Student: The target is a bacterial restriction endonuclease: MSTELELRRKWTLRAHGQQVVFIKKPIEHVHHVLMKAFLWALYLPAYPDLKVEVAIGDRYKPDVVSLDPADPHADPIFWGEAGQVSEAKTRSLVRRYRQTHFAIAKWKTGIHHIEANVAKALKGISLQAPVDILIFPEDSAERFISDGTIEITHDDLTWMRLGG
The starting design is a 70-residue minibinder: MSKRDEFEEAVDNYFTSDERREFGKELYEIIHEAKGDEEFHRRMRALLEKYKNSEDGREALEIYRAVFGQ

The predicted pose of the binder on its target:
């Protein structure tokens, strides 16, 4: 907690002609804020009404989420999670929302380790939508953000898709 | 949102890049399996004591105090 980035509370970022604001909590890691922003930027073209940090009535609050505006009782269309996602949390969400496109983002870690953990969580579950795993390199902020604007694609990352 | 749900969220949002297999497994077992607040806090105090000399334990203690006021 000694860098100026760890003390910065308000993060205003832009992608695809849109702007989003994140409020960093004191006990939230800077990498968590960055991964939320990158998930938003990566999936905004596919899900134009993607929202950040919106509660949806689930025990778990998605980091990023796309909902069906025509049906407030429908399952989310897309659900992105950054950081530590336990086997129990992953299994619970995927079982409940089998048609939801999930993305799980991790910071500078081995993708095969994460794939193994996710596969274990998904054992016995019949997926009807993809589960993406994305690994952000240590220098992601320097590589993908310029003057508050995010430019990033899946080709810039180590990533994979399960199911779907 | 309950204080225990708030704690789980804070843990998820803080331990973002490190693979903390043993500590993380023990921590999430308490979060998901403890029945009632007394069992949760008793097991959390034991975990934090067990790992008090590690970076994981000190960071988790900071989160625990921030959420529960302890």
């Amino acid at each position: 907690m000694s860098t100026e980035l760890e003390l910065r509370r308000k993060w205003t970022l832009r992608a695809h002609g849109q702007q989003v604001v994140f409020i960093k909590k004191p006990i939230e890691h800077v990498h968590h804020v960055l991964m939320k922003a990158f998930l938003w930027a990566l999936y905004l073209p596919a899900y134009p009404d993607l929202k950040v940090e919106v509660a949806i009535g689930d025990r778990y609050k998605p980091d990023v989420v796309s909902l069906d505006p025509a049906d407030p009782h429908a399952d989310p269309i897309f659900w992105g999670e950054a950081g530590q996602v336990s086997e129990a949390k992953t299994r619970s969400l995927v079982r409940r929302y089998r048609q939801t496109h999930f993305a799980i983002a991790k910071w500078k870690t081995g993708i095969h380790h994460i794939e193994a953990n996710v596969a274990k969580a998904l054992k016995g579950i019949s997926l009807q939508a993809p589960v993406d795993i994305l690994i952000f390199p240590e220098d992601s902020a320097e590589r993908f953000i310029s003057d508050g604007t995010i430019e990033i694609t899946h080709d810039d990352l180590t990533w994979m898709r399960l199911g779907g | 949102m309950s204080k225990r749900d708030e704690f789980e969220e804070a843990v998820d949002n803080y331990f973002t890049s490190d693979e903390r297999r043993e500590f993380g497994k023990e921590l999430y077992e308490i979060i998901h399996e403890a029945k009632g607040d007394e069992e949760f806090h008793r097991r959390m105090r034991a975990l934090l004591e067990k790992y008090k000399n590690s970076e994981d334990g000190r960071e988790a203690l900071e989160i625990y105090r921030a959420v529960f006021g302890q």
Where do they meet?

Tutor: The binder's first helix lies along target I27 and H29 and reaches the basic R59, K61 and K89. The following loop rests against target H32, M35 and G83, and helix 2 meets target Q84, A88 and H113. All structures and binding changes here are predictions, not measurements. Each variant makes swaps in the template, the best binder so far.

Student: What about E9D, Y14F and G24L? Binder E9 pairs with target K61, Y14 lies against I27 and E28, and G24 has no steady partner.

Tutor: They are expected to enhance affinity and are carried forward. F14 now meets target H29, while D9 only brushes K25, and L24 grazes Q84. Dropping the hydroxyl may help the ring settle, but no swap is isolated.

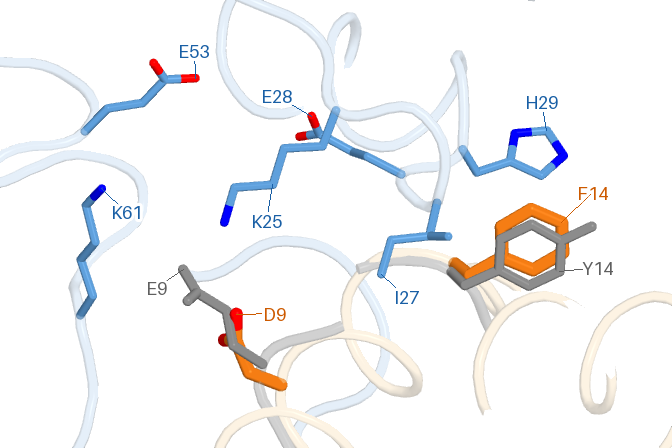
Y14F and E9D, old side chains gray and new ones orange, near target K25, I27, H29 and K61 in blue. In every panel, a dashed line is a polar contact in that particular model; only those that persist from model to model count as bonds in the text.

Student: And T16V? This loop threonine touches target H31, H32, M35 and G83, with a backbone hydrogen bond to W107.

Tutor: Predicted affinity rises, so valine stays. It nestles among target H29, H32, M35 and G83, and binder F14 gains contact with I27. This pocket probably prefers a methyl to a hydroxyl on a side chain of the same shape.

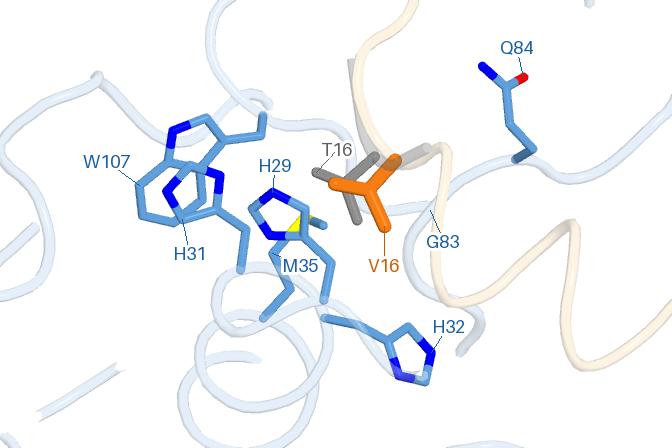
T16V among target H29, H32, M35 and W107.

Student: What of N13D, F15I and D18A? Binder N13 hydrogen-bonds to target H29 and H32, F15's backbone to Q84, and D18 to H113 while pairing with K106.

Tutor: The set is predicted to be damaging. D13 and I15 retain those bonds, but D13 sits near the target's acidic E28 and D63, and A18 loses its partners. Repulsion and the missing salt bridge could both contribute.

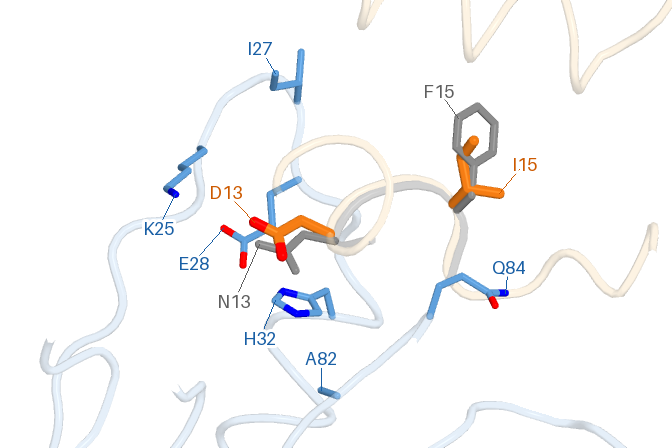
N13D and F15I beside target E28, H32 and Q84.

Student: How do F14Y and H32Y fare? Binder F14 spans target I27, E28 and H29, and binder H32 touches A88.

Tutor: They are expected to reduce affinity. Y32 adds a hydrogen bond to target S86, but Y14 keeps only I27, suggesting that its hydroxyl fits poorly.

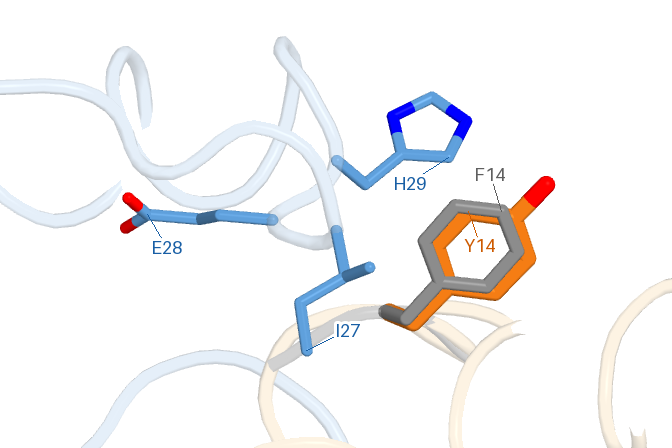
F14Y against target I27, E28 and H29.

Student: What about S17G, R20S and A66V? Binder S17's backbone bonds to target Q84, R20 bonds to H113, and A66, in helix 4, touches I27.

Tutor: This variant is predicted to stabilize the complex and becomes the template. G17 makes only glancing contacts, S20 has no steady partner, and V66 stays on target I27. Elsewhere, binder D5 and D9 gain interactions with R59, and E8 with Y60. A more flexible loop might let helix 1 seat better, though the swaps cannot be separated.

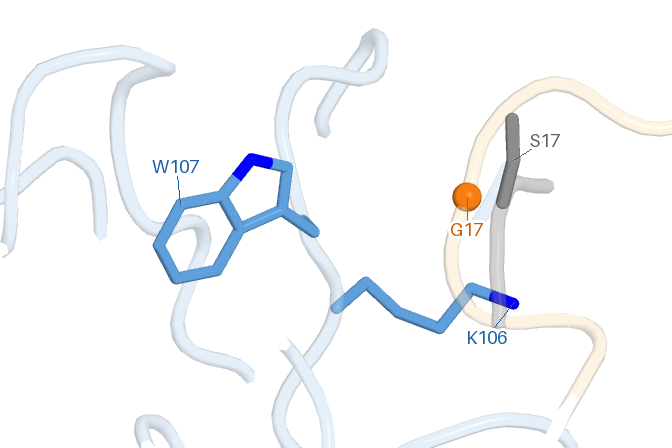
S17G near target K106 and W107.

Student: And A10T, N13S and E19K? Binder A10 touches target I27, N13 bonds to H29 and H32, and E19 to Q84.

Tutor: Predicted affinity falls. T10 still meets target I27, but S13 loses the hydrogen bond to H32, and K19 the one to Q84. Serine may be too short to stand in for asparagine.

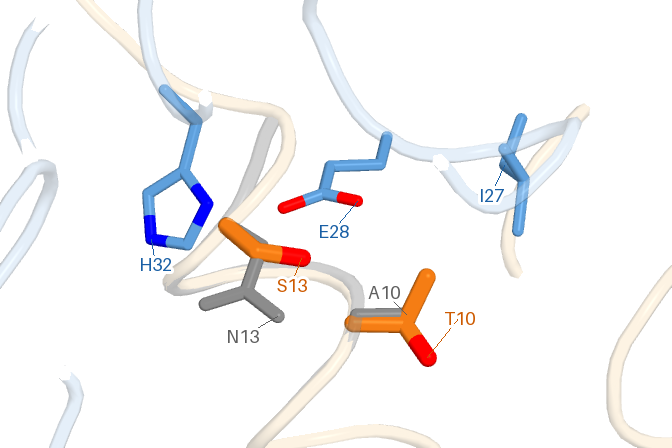
N13S and A10T with target I27, E28 and H32.

Student: What do A10V and F14H do? Both old residues touch target I27, and F14 also covers E28 and H29.

Tutor: They are predicted to destabilize the complex. V10 remains against target I27, while H14 trades broad packing for a hydrogen bond to I27's backbone. The smaller, polar ring probably covers this loop less well.

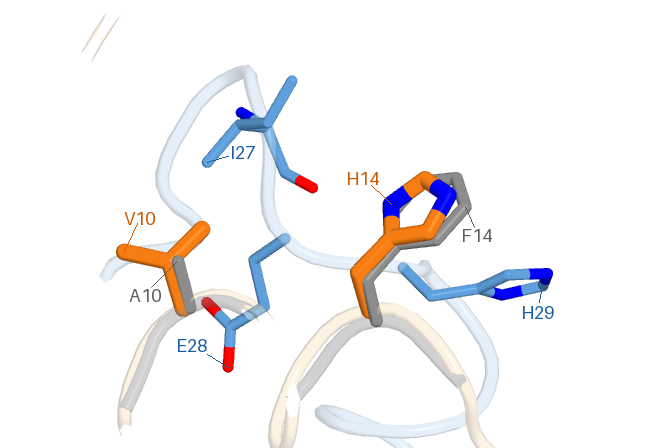
F14H and A10V beside target I27, E28 and H29.

Student: What about G17W and D18E? Binder G17 skims target Q84, K106, W107 and T109, and D18 skims W107 and K108.

Tutor: The pair is expected to reduce affinity. W17 reaches target H29 and Q84, but binder F14 loses H29, and the hold on target R59 loosens. The bulky indole may displace its neighbors.

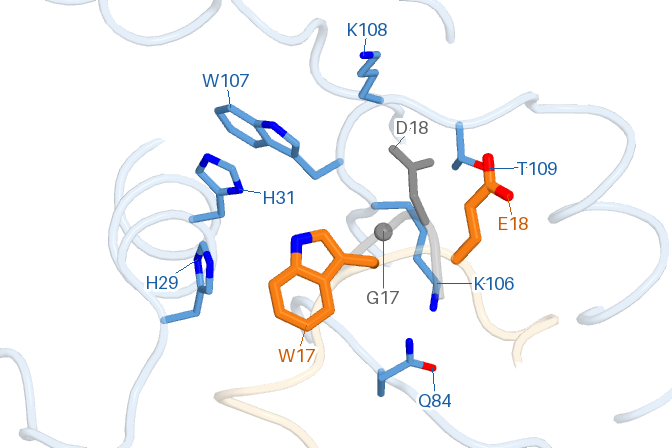
G17W and D18E near target H29, Q84 and W107.

Student: And E8W, V16M and R21A? Binder E8 engages target R59 and Y60, V16 fills the pocket by M35, and R21 bonds to H113.

Tutor: Predicted affinity falls sharply. No reliable bound arrangement emerges, so there are no new contacts to interpret. Crowding the pocket while removing polar anchors is one possible cause.

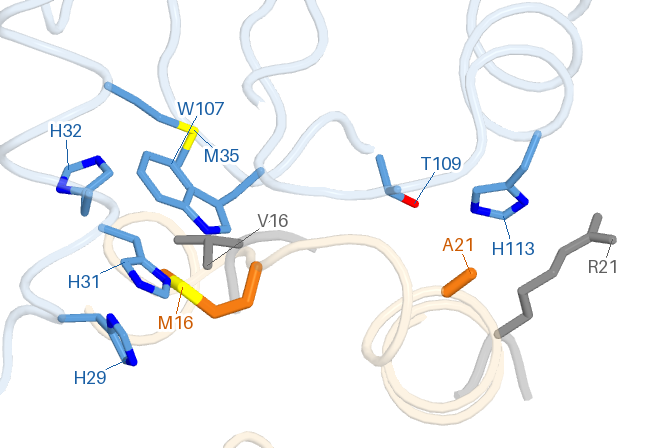
V16M and R21A with target M35, W107 and H113.

Student: How about D9N, A10G and R21G? Binder D9 pairs with target R59, A10 touches I27, and R21 bonds to H113.

Tutor: These are predicted to be severely damaging. N9 and G21 lose their partners and G10 scarcely reaches target I27, although binder G17 gains backbone bonds. Glycine may also loosen both helices.

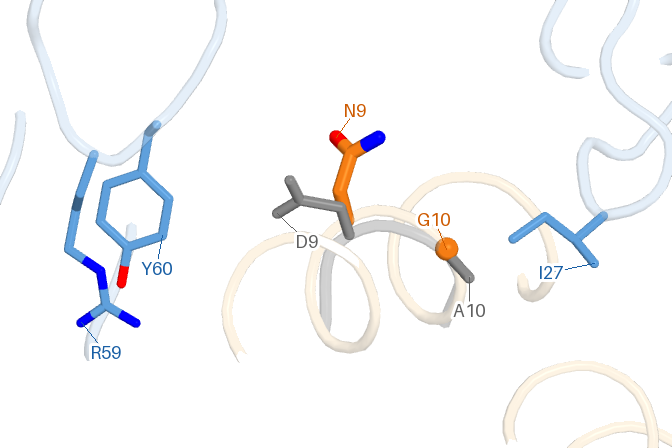
D9N and A10G near target I27, R59 and Y60.

Student: What of F14Y with H32D? Binder F14 covers target I27 through H29, and binder H32 rests on A88.

Tutor: They are predicted to destabilize the complex greatly. Y14 keeps only target H29, D32 hardly reaches S86 or A88, and binder E8 loses Y60. The drop exceeds that with F14Y and H32Y, suggesting that aspartate suits position 32 less than a ring does.

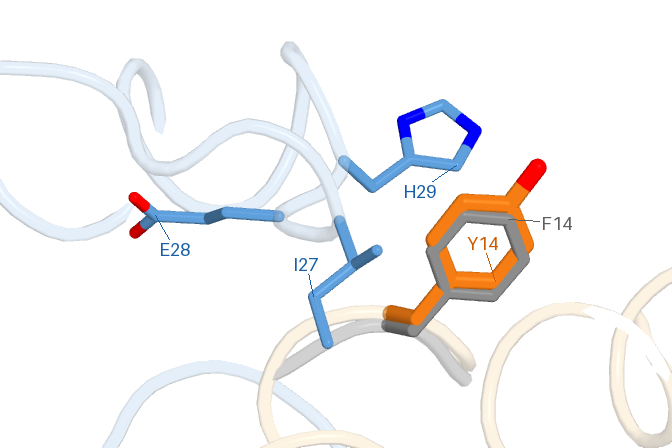
F14Y alongside target I27, E28 and H29.

Student: And D9N alone? The aspartate forms a salt bridge with target R59.

Tutor: It is expected to reduce affinity. N9 merely brushes target K61, binder D5 loses its backbone bond to R59, and F14 loses H29. Since the shape hardly changes, the negative charge probably matters.

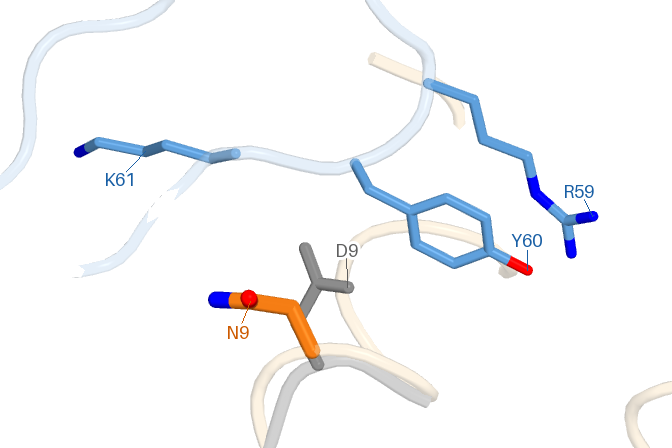
D9N near target R59, Y60 and K61.

Student: What about L24V, in helix 2? The leucine only grazes target Q84.

Tutor: It is predicted to be tolerated, with essentially no change, and the template keeps leucine. Valine grazes the same residue, so this position seems to add little directly.

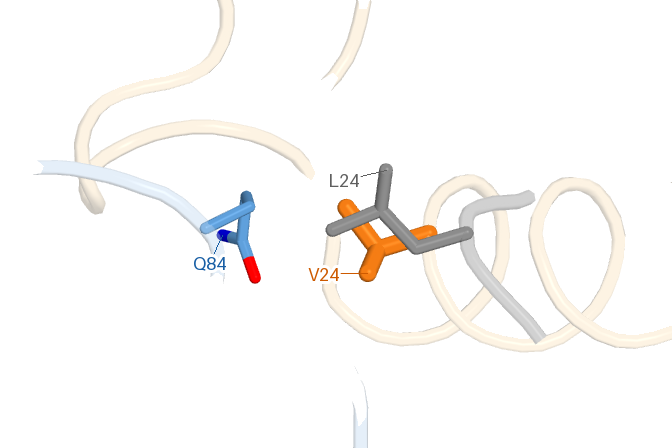
L24V beside target Q84.

Student: And F15S with I63S? Binder F15 lies against target Q84 and bonds to it through the backbone, while I63, in helix 4, touches I27.

Tutor: Predicted affinity falls steeply, and the binder cannot be placed with confidence. These large hydrophobic residues may support its fold as well as the interface.

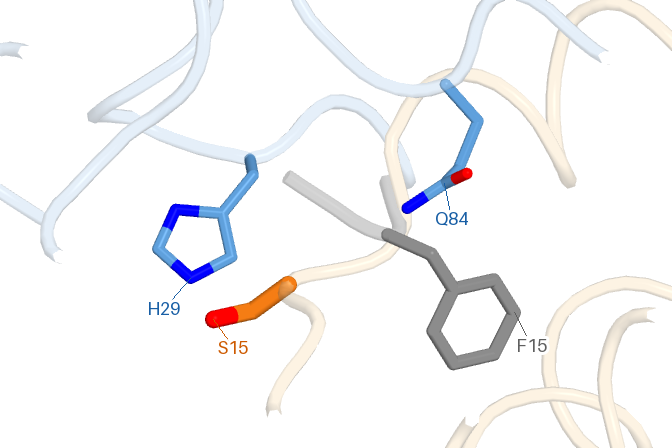
F15S, overlaid on the template's pose, near target H29 and Q84.

Student: What about D5N, F14A and F15Y? Binder D5 pairs with target R59, F14 covers I27 through H29, and F15 holds Q84.

Tutor: The combination is predicted to be damaging. Y15 still meets target Q84 and N5 hydrogen-bonds to R59, but the salt bridges from binder positions 5 and 9 disappear, and A14 makes only faint contact. Lost charge and lost ring surface are both plausible causes.

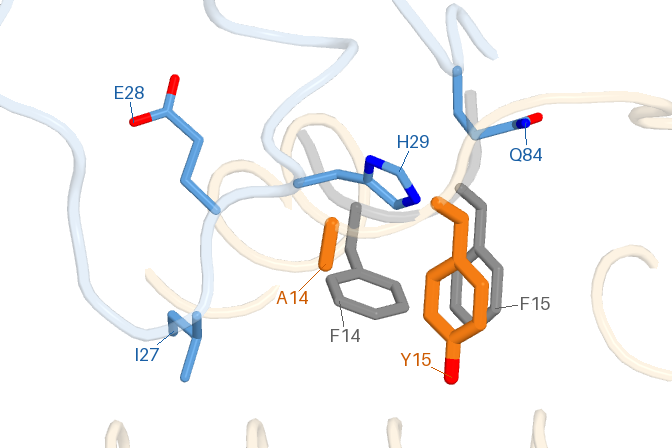
F14A and F15Y with target I27, H29 and Q84.

Student: And D18W? This loop aspartate has only light contact with target W107 and K108.

Tutor: That single swap is expected to reduce affinity drastically, leaving no dependable model of the complex. The old contacts do not explain so large an effect. Perhaps the loop cannot accommodate an indole, or benefits from an acid near the target's lysines.

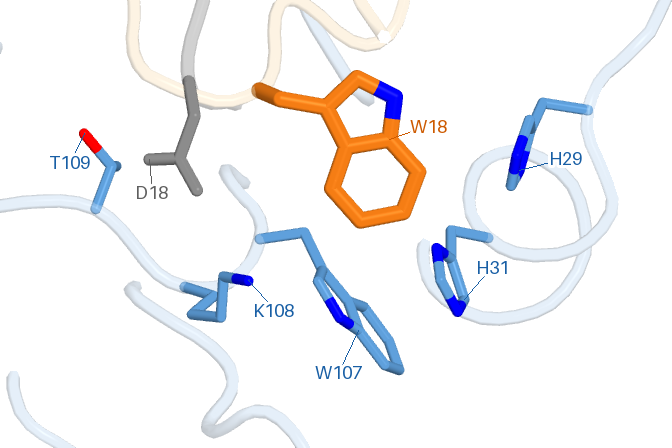
D18W near target W107, K108 and T109.

Student: How about V11L and R21Q? Binder V11 has no steady target partner, and R21 bonds to and rests against target H113.

Tutor: They are predicted to be advantageous and enter the template. Q21 keeps target H113 and adds a hydrogen bond to N117, although binder D12, N13 and F15 lose hydrogen bonds. The amide may suit this target helix better, or L11, still off the interface, may improve internal packing.

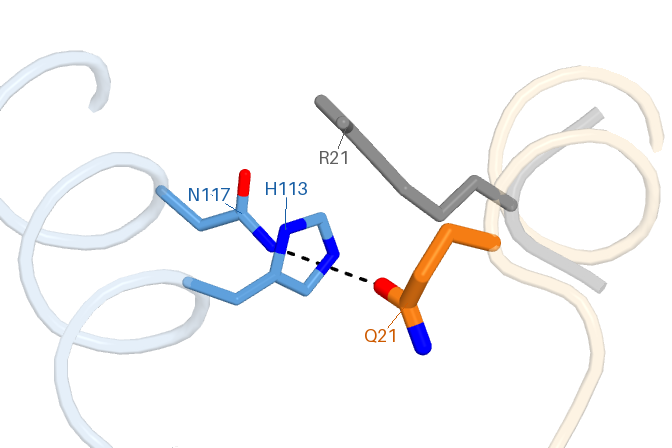
R21Q beside target H113 and N117.

Student: What of M1W, D12S and V16Q? Binder M1 brushes target R59, D12 pairs with K89, and V16 occupies the pocket by M35.

Tutor: They are predicted to destabilize the complex strongly. W1 remains peripheral, and S12 trades the salt bridge for a bond to target Q84's backbone. Q16 bonds to target H29 and H31 but loses H32 and M35, and binder E8 stops pairing with R59. The new hydrogen bonds apparently cannot replace nonpolar packing and charge pairing.

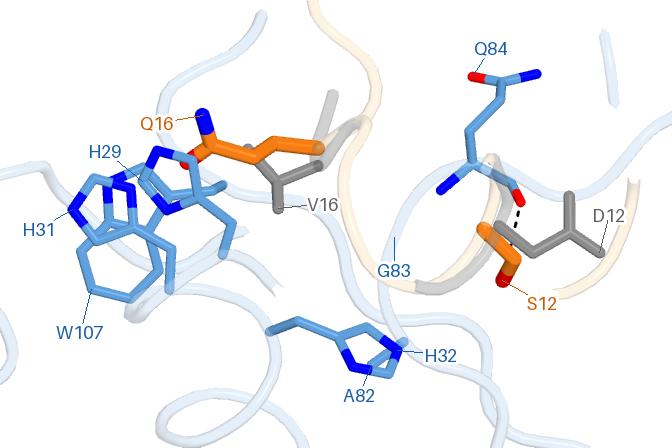
V16Q and D12S among target H29, H31, Q84 and W107.

Student: And A10L with D12N? Binder A10 touches target I27, and D12 pairs with K89.

Tutor: Predicted affinity falls. L10 stays on target I27, but N12 loses the salt bridge, and binder F14 slips off H29. Either the missing charge or the added bulk could be responsible.

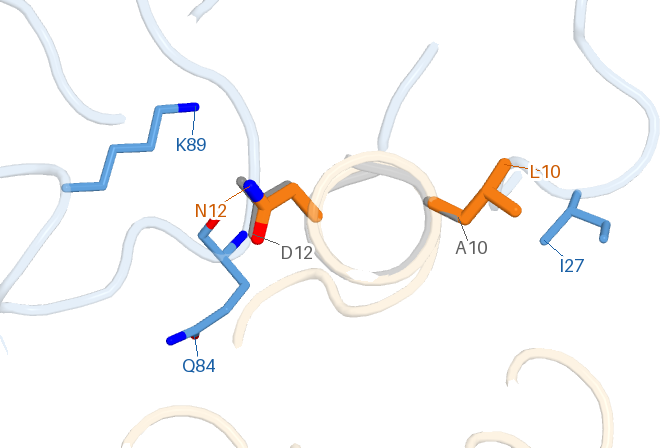
D12N and A10L near target I27, Q84 and K89.

Student: Which design comes out best?

Tutor: The template carrying E9D, V11L, Y14F, T16V, S17G, R20S, R21Q, G24L and A66V has a confidently modelled interface and far higher predicted affinity than the start: MSKRDEFEDALDNFFVGDESQEFLKELYEIIHEAKGDEEFHRRMRALLEKYKNSEDGREALEIYRVVFGQ

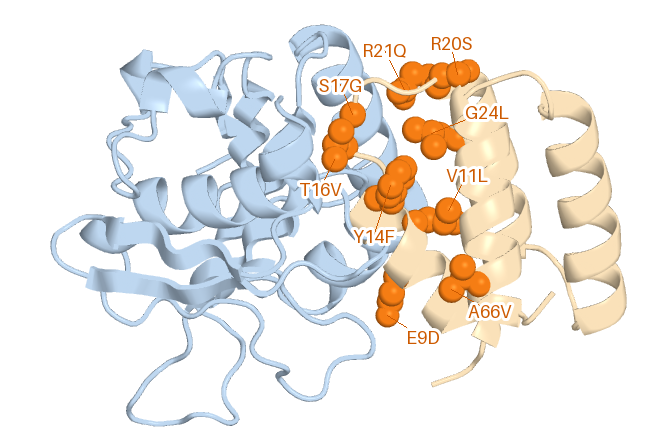
The final complex, target pale blue and binder pale orange, with side chains that differ from the start as orange spheres.

Student: So what does this target want from a binder?

Tutor: The predictions favor an acidic first helix, with binder D5, E8 and D9 facing target R59, and D12 facing K89. They favor compact, nonpolar V16 in the pocket by target M35 and W107, and F14's plain ring against I27 and H29. Binder N13, F15 and V16 supply backbone bonds to target H29, Q84 and W107, respectively. In helix 2, Q21 offers an amide to target H113 and N117, while the rings of binder Y28 and H32 cover Q84, S86 and A88.

They disfavor neutralizing those acids, placing an acid at binder position 13, adding bulk at 16 through 18, putting polar groups at 14 or 16, and stripping the hydrophobic side chains from 15 and 63. The evidence is clearest for positions 9, 16 and 18, where single swaps isolate an effect; the rest is inferred from combinations and modelled contacts.